A binder for this site on the RNA polymerase sigma-70 factor (ECF subfamily) of Nocardia mexicana faced a mixed chemical problem. It had to cover nonpolar helical surface, accommodate both acidic and basic side chains, and meet a loop near the N-terminus whose backbone offered hydrogen-bonding partners. All structures and binding changes described here were computed, and none was measured in the laboratory.

Target sequence: MIGDVRPARHPPISELVRQLDTAAAARGDRSALAKVLRIVHHLAVRYCRARAGSPPHPRFEPDRVAHEICLAVMAAFPGARDRGRALLATFYDIAADRVAAQKHWDTTPEPPRKSAGNDGPGRRLTTQPARPPAMTTALAALPPVQREILILRVAVGLSAAQTAVATGTTVNAIRFAQHRALANLEAQMFSGR

Starting design, a 63-residue helical minibinder: MEKLFKLLKKYFDEDEDAQHAFNLLLYYLNGDESAKEEAEEVIEKFSKKSPEFKKEYEEVMNS

In silico complex, binder last:
């Protein structure tokens, strides 16, 4: 029994979202609610981690913010659904707002410091030198609309149709923006070799 | 890795498995080592569906 197959660590989010029974969850069906909670948590964690580097801020705690987003979505979701809003639109509105609010508070420019970005005369000795992940750095360089679409399509893993629902736009607009964003991401990740 | 990135990007919108493989590659490049094995599994799944992709993938892996 030790050899039982483990669930994938990176499930195919678009399919899992498609399988949600949001009507049953909104009515309080316990099994449907548990599935919505689990998937919304995945979405929130992936969104917050992708946003953590755009721009980076040491006090921004992506997993804590993701937890707060998940709770807010679960509280708002049934009422928003009664008003005709899709779960993904409710999720993205809350997630984008909470991250922007948290980053504004946490990333408000501080007065200049003598050693900005470094508290000492040199780098601290570590076994794993801090370096920003390549994708996080590349995302921070994109125009905001391209960045958000790419985060939802790639980091979160939504389909083009699901991304259109989340952002309130069309599939064609999503695909057009993502192609430009992917070209820019590639340039940012591999330029300068 | 850049060649593999470009290959998966080419197929990104054509198939959900190709999108999933591309996303897993990006998770791996972003530091999630566990995504590498999962990416290889999804690439194999997509290769069974697309002989064109399989040929291109073999060329990338031999370079």
């Amino acid at each position: 029994m030790i050899g039982d197959v483990r669930p994938a660590r990176h499930p195919p989010i678009s399919e899992l979202v498609r399988q949600l029974d949001t009507a049953a969850a909104a009515r309080g069906d316990r099994s449907a609610l548990a599935k919505v909670l689990r998937i919304v948590h995945h979405l929130a964690v992936r969104y917050c981690r992708a946003r953590a580097g755009s721009p980076p801020h040491p006090r921004f705690e992506p997993d804590r913010v993701a937890h707060e987003i998940c709770l807010a979505v679960m509280a708002a979701f049934p009422g928003a659904r009664d008003r005709g809003r899709a779960l993904l639109a409710t999720f993205y509105d809350i997630a984008a707002d909470r991250v922007a609010a948290q980053k504004h508070w946490d990333t408000t420019p501080e007065p200049p410091r003598k050693s900005a970005g470094n508290d000492g005369p040199g780098r601290r000795l570590t076994t794993q030198p801090a370096r920003p992940p390549a994708m996080t750095t590349a995302l921070a360089a994109l125009p905001p609309v391209q960045r958000e679409i790419l985060i939802l399509r790639v980091a979160v893993g939504l389909s083009a149709a699901q991304t259109a629902v989340a952002t309130g736009t069309t599939v064609n607009a999503i695909r057009f923006a993502q192609h430009r964003a992917l070209a820019n991401l590639e340039a940012q990740m591999f330029s300068g070799r | 890795m850049e060649k593999l990135f470009k290959l998966l990007k080419k197929y990104f919108d054509e198939d959900e498995d190709a999108q999933h493989a591309f996303n897993l590659l990006l998770y791996y490049l972003n530091g999630d080592e566990s995504a590498k094995e999962e990416a290889e599994e999804v690439i194999e799944k997509f290769s069974k569906k697309s002989p064109e992709f399989k040929k291109e993938y073999e060329e990338v892996m031999n370079s």

Each variant was made from, and compared with, the best design up to that point, called the reference. Residues belong to the binder unless marked as the target's.

## Variant 1: L26->F

There was reason to expect that L26->F, in helix 2, strengthened binding. Leucine had packed against target M135, V154 and M189. Phenylalanine kept the first two and traded M189 for target L139 and A155, suggesting that the larger ring filled this nonpolar patch more completely. Nearby, F22 gained contact with target V154. The variant became the reference.

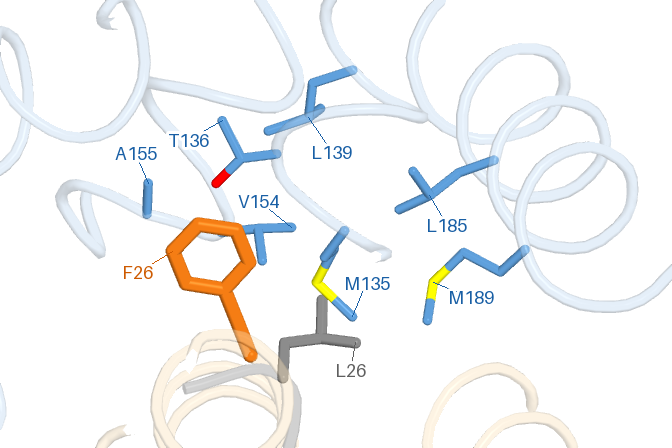
L26->F near target M135, L139, V154 and A155, with the old side chain in gray, the new one in orange and target residues in blue. These views use one predicted model apiece and draw its polar contacts as dashes; some don't hold up in repeat predictions, and the text doesn't count them.

## Variant 2: A35->L

In the predictions, A35->L in helix 3 severely compromised binding. Alanine had only grazed target H10, and leucine made no steady contact. L24 and Y27 lost their packing on that histidine, and Y27 its hydrogen bond to target R46. The added bulk may have disturbed this region, though the contacts did not establish why the penalty was so large.

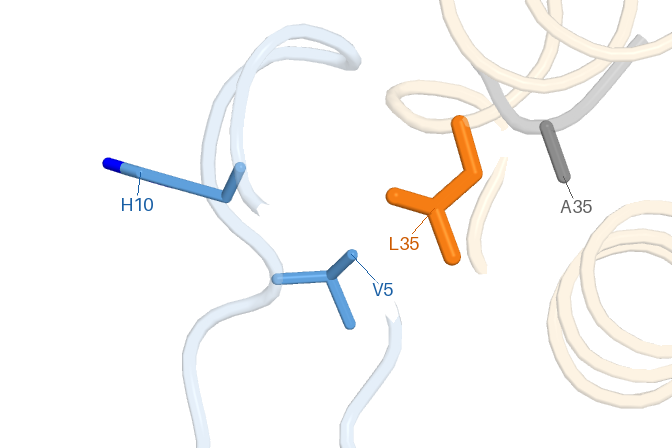
A35->L with target V5 and H10.

## Variant 3: E2->K

After E2->K in helix 1, the binder was predicted to bind as before. Glutamate had lain near the like charge of target E186. Lysine removed that pairing and kept the packing on target F190, but formed no salt bridge. The repulsion apparently cost little, and the reference was retained.

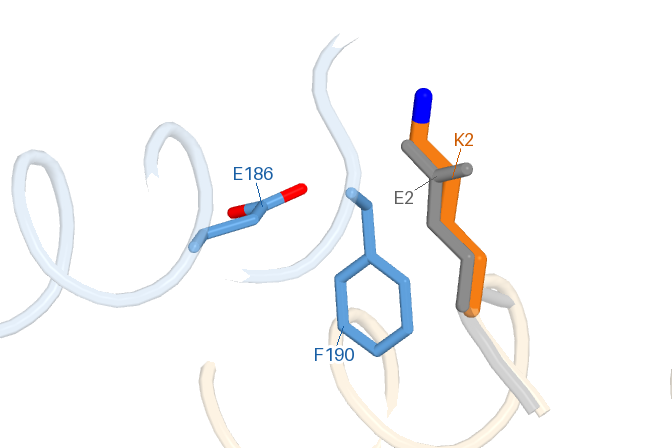
E2->K with target E186 and F190.

## Variant 4: H20->W

H20->W, in helix 2, was expected to weaken binding. Tryptophan still packed on target P12 but lacked histidine's hydrogen bond to the backbone of target H10. L24, Y27 and D32 also lost their contacts with target H10, so the larger ring may have fitted poorly against this loop.

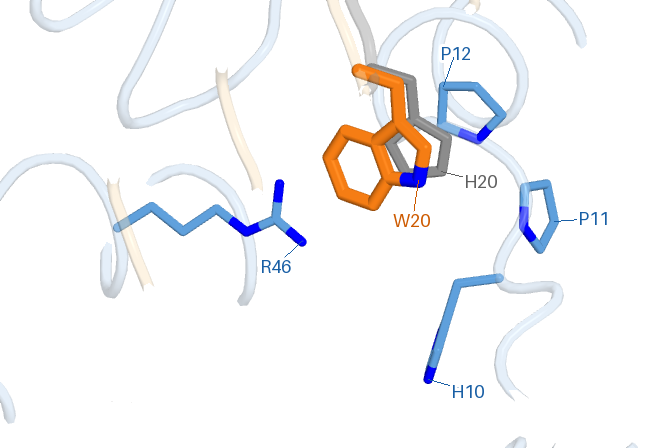
H20->W with target H10, P11, P12 and R46.

## Variant 5: F26->L + L29->R

According to the modelling, F26->L + L29->R, both in helix 2, greatly impaired binding. Leucine at 26 touched only target M189, giving up the patch that phenylalanine had covered. At 29, arginine left target M135, packed on target M189 and F190, and hydrogen-bonded to the backbone of the former. K6 lost its salt bridge to target E186. This variant could not apportion the loss between the substitutions.

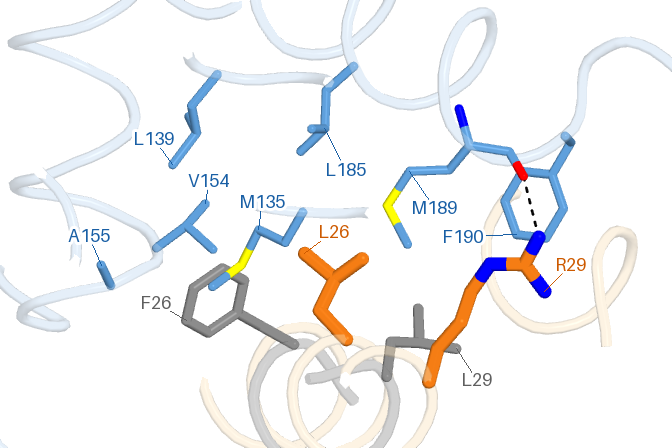
F26->L + L29->R with target M135, L139, V154, M189 and F190.

## Variant 6: E2->M

With E2->M, predicted binding was essentially unchanged. Methionine, like lysine, removed the negative charge near target E186 and kept the contact with target F190. Acidic, basic and nonpolar side chains thus fared alike, perhaps because all three were long enough to lie against that ring. E2 stayed.

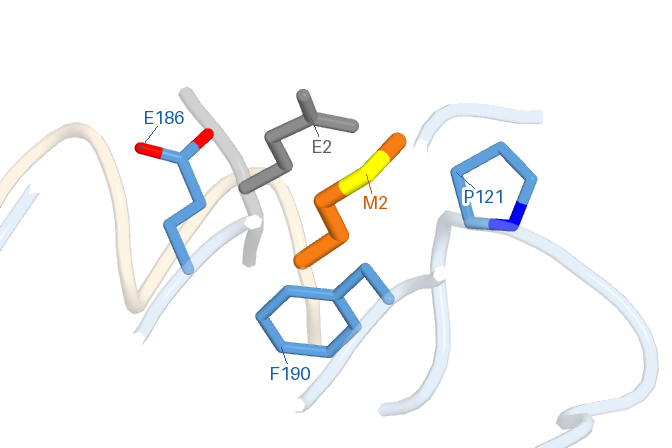
E2->M with target P121, E186 and F190.

## Variant 7: F26->W + Y27->Q

F26->W + Y27->Q was expected to make binding weaker. Tryptophan reached the same target residues as phenylalanine. Tyrosine had packed on target H10, R46 and A155 and hydrogen-bonded to R46 and the A155 backbone, whereas glutamine merely brushed the latter two. The contacts pointed toward the loss of tyrosine, but neither substitution was tested alone.

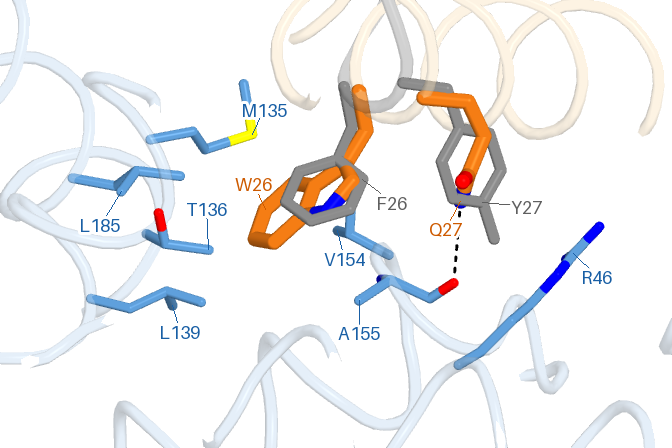
F26->W + Y27->Q with target R46, M135, L139, V154 and A155.

## Variant 8: E2->K + F26->L

In the calculations, E2->K + F26->L sharply reduced binding. Lysine again rested on target F190. Leucine contacted target M135, V154 and L185 but missed L139 and A155, and F22 lost its packing on target V154. Since E2->K alone had appeared neutral, the smaller side chain at 26 was the probable cause, in agreement with variant 1.

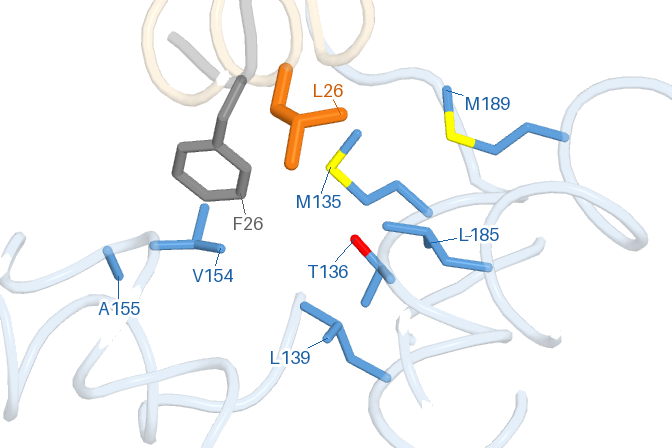
F26->L with target M135, L139, V154, A155 and L185.

## Variant 9: F5->H

After F5->H in helix 1, the binder was predicted to bind far more loosely. Phenylalanine had packed against target M135, L185, E186, M189 and F190, and histidine kept only F190. A smaller, more polar ring seemed a poor match for this largely hydrophobic surface. New hydrogen bonds from N23 and Y27 to the target backbone did not compensate.

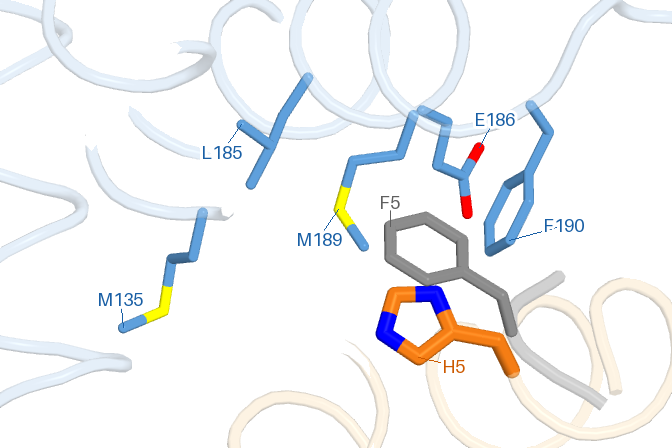
F5->H with target M135, L185, E186, M189 and F190.

## Variant 10: E16->D

E16->D, in helix 2, was expected to leave binding neither stronger nor weaker, and was not adopted. The shorter acid lost the salt bridge to target R18, which therefore seemed dispensable. L24 and Y27 shed the same contacts as in variant 2, so those losses alone were unlikely to explain that earlier result.

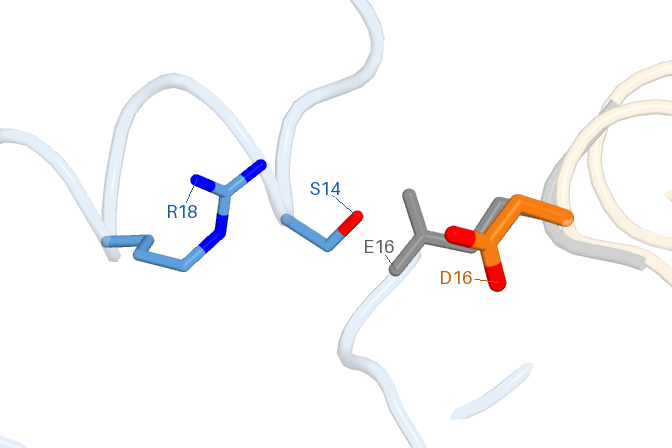
E16->D with target S14 and R18.

## Variant 11: E38->K

The predictions indicated that E38->K, in helix 3, compromised binding. Glutamate had packed on target R9 and H10 and hydrogen-bonded to both the backbone and side chain of the histidine. Lysine made no steady contact, plausibly because its amine could not accept hydrogen bonds and its charge matched that of target R9. E41 gained a hydrogen bond to target H10, but this did not make up the loss.

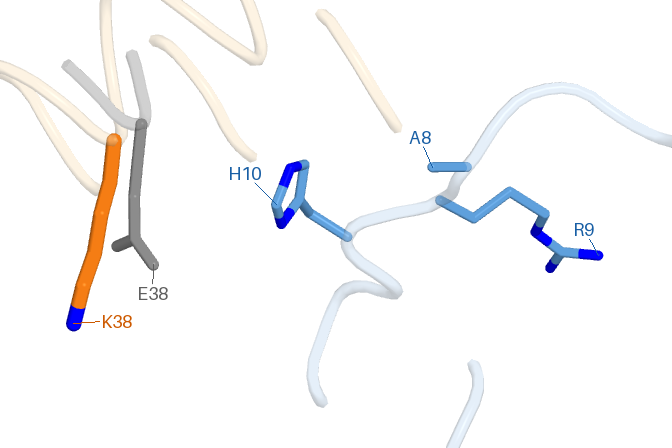
E38->K with target A8, R9 and H10.

## Variant 12: Q19->H

After Q19->H in helix 2, the binder was predicted to bind more tightly. Histidine preserved glutamine's hydrogen bonds to the side chain and backbone of target R153. It gave up a bond to the backbone of target L158 and packed on target G157. Glycine leaves the main chain exposed, which may have suited a flat ring. This variant became the reference.

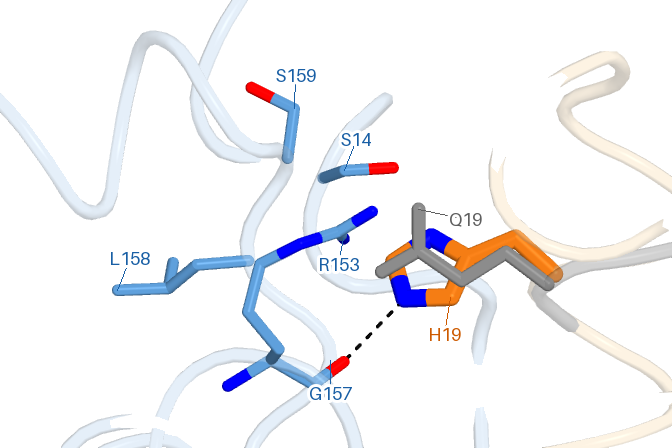
Q19->H with target R153, G157 and L158.

## Variant 13: L29->H

There was reason to expect that L29->H made little difference to binding. Leucine's packing on target M135 gave way to glancing contacts with target M189 and F190, while H19 and N23 gained some contacts and F5, N23 and Y27 lost others. Leucine appeared not to be essential here, but it remained in the reference.

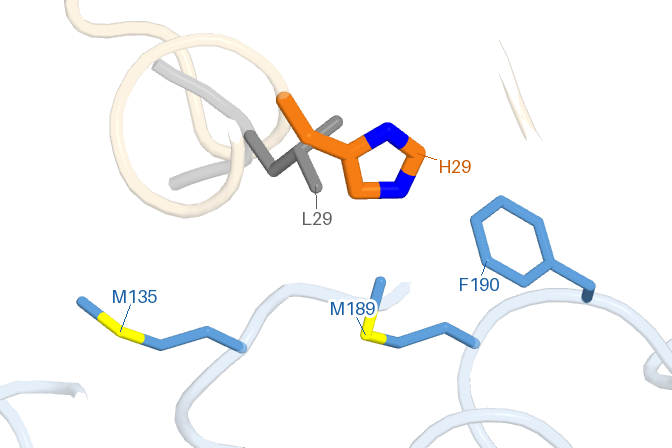
L29->H with target M135, M189 and F190.

## Variant 14: L29->F

As modelled, L29->F impaired binding. Phenylalanine lost the contact with target M135 and found no steady replacement. Histidine had lost the same contact without a penalty, so the contacts did not explain the difference. Greater hydrophobic bulk was evidently not enough at this position.

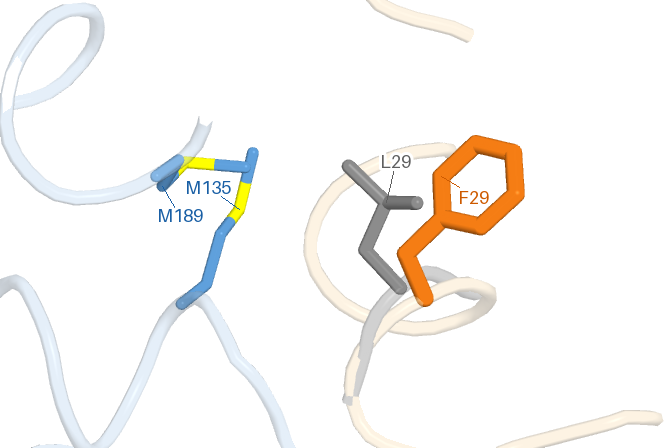
L29->F with target M135 and M189.

## Variant 15: E38->K

With E38->K, now in the reference carrying H19, the binder was predicted to bind more loosely. Glutamate had packed on target A8 and R9 and hydrogen-bonded to the R9 backbone and to target H10. Lysine again kept none of these contacts, and L24 and Y27 came away from target H10. The result thus held in both backgrounds.

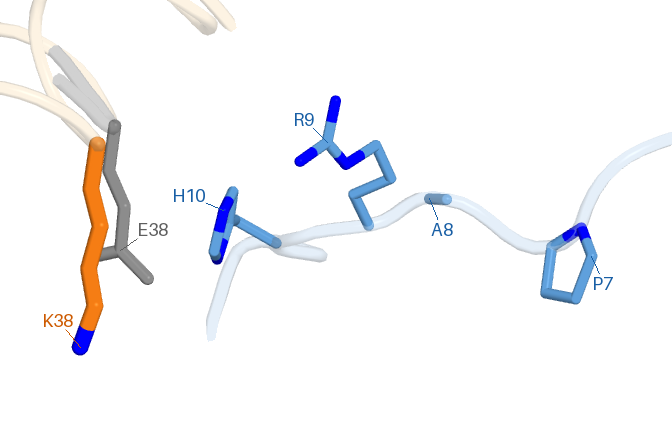
E38->K with target P7, A8, R9 and H10.

## Variant 16: E38->N

E38->N was expected to weaken binding. Asparagine made no steady contact, and H20, L24 and Y27 lost their interactions with target H10. Because a neutral amide also fell short, repulsion of lysine could not be the whole explanation at this position. The loop seemed to favor glutamate's combination of reach and negative charge.

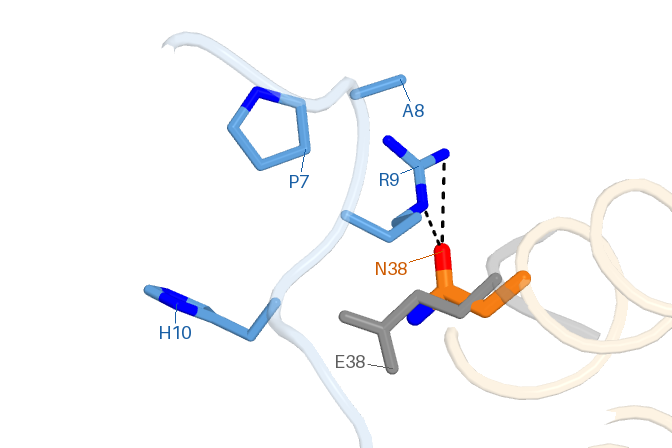
E38->N with target P7, A8, R9 and H10.

## Variant 17: L29->M + N30->D

In the predictions, L29->M + N30->D in helix 2 boosted binding. Methionine kept leucine's contact with target M135 and also reached target F190. Asparagine had packed on target P133 and hydrogen-bonded to the side chain and backbone of target T136. Aspartate instead packed on target M135 and bonded to the backbones of M135 and T136, consistent with a carboxylate accepting bonds from main-chain amides. S34 gained a hydrogen bond to target R9. Both substitutions were carried forward, and their separate contributions remained unknown.

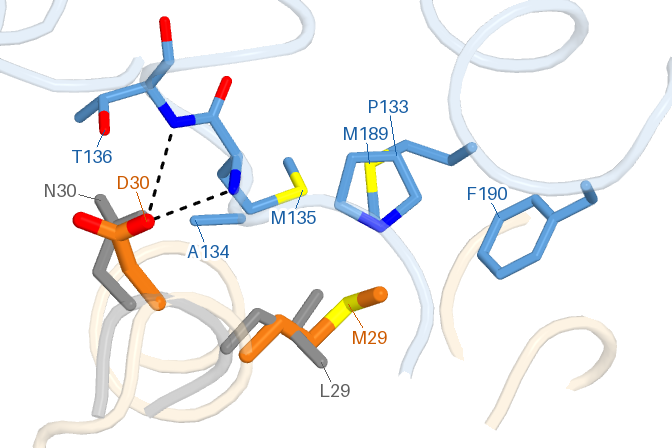
L29->M + N30->D with target P133, M135, T136 and F190.

## Final design and preferences of the site

Variant 17 was the best design overall. It differed from the start by Q19->H + L26->F + L29->M + N30->D and was predicted to bind far better, with a confidently modelled interface.

Final sequence: MEKLFKLLKKYFDEDEDAHHAFNLLFYYMDGDESAKEEAEEVIEKFSKKSPEFKKEYEEVMNS

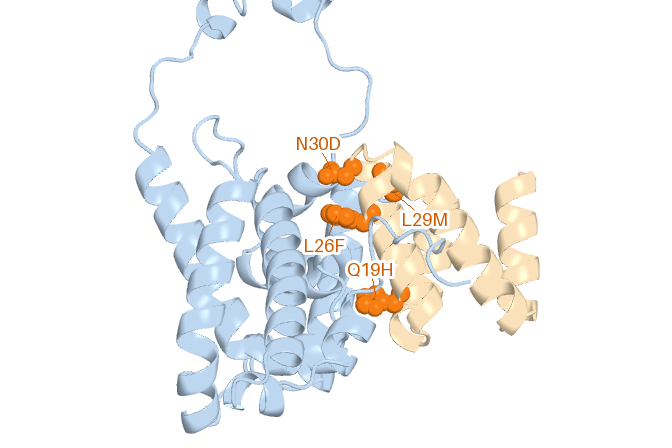
The final complex, with the target in pale blue, the binder in pale orange and side chains that differ from the start as orange spheres.

The predictions favored two aromatic anchors: F26 against target M135, L139, V154 and A155, and F5 against target L185, E186 and F190. The largest predicted losses came with leucine restored at 26, histidine at 5, or leucine in place of the small A35.

Around these anchors, they favored well-placed polar groups: H19 at target R153 and G157, and H20 and E38 at the loop carrying target R9 and H10. Tryptophan at 20 and lysine or asparagine at 38 were disfavored. Y27 seemed worth keeping, and flexible M29 with acidic D30 was preferred near target M135 and T136, although these were assessed only in paired substitutions. Phenylalanine at 29 was best avoided.

The salt bridges from K9 to target E186 and from D13 to target R153 were present in both the starting and final designs but were never tested. Where charge pairing was altered at positions 2 and 16, predicted binding hardly changed. Overall, the predictions favored filling the nonpolar surface and preserving hydrogen bonds to the target backbone over adjusting those charges.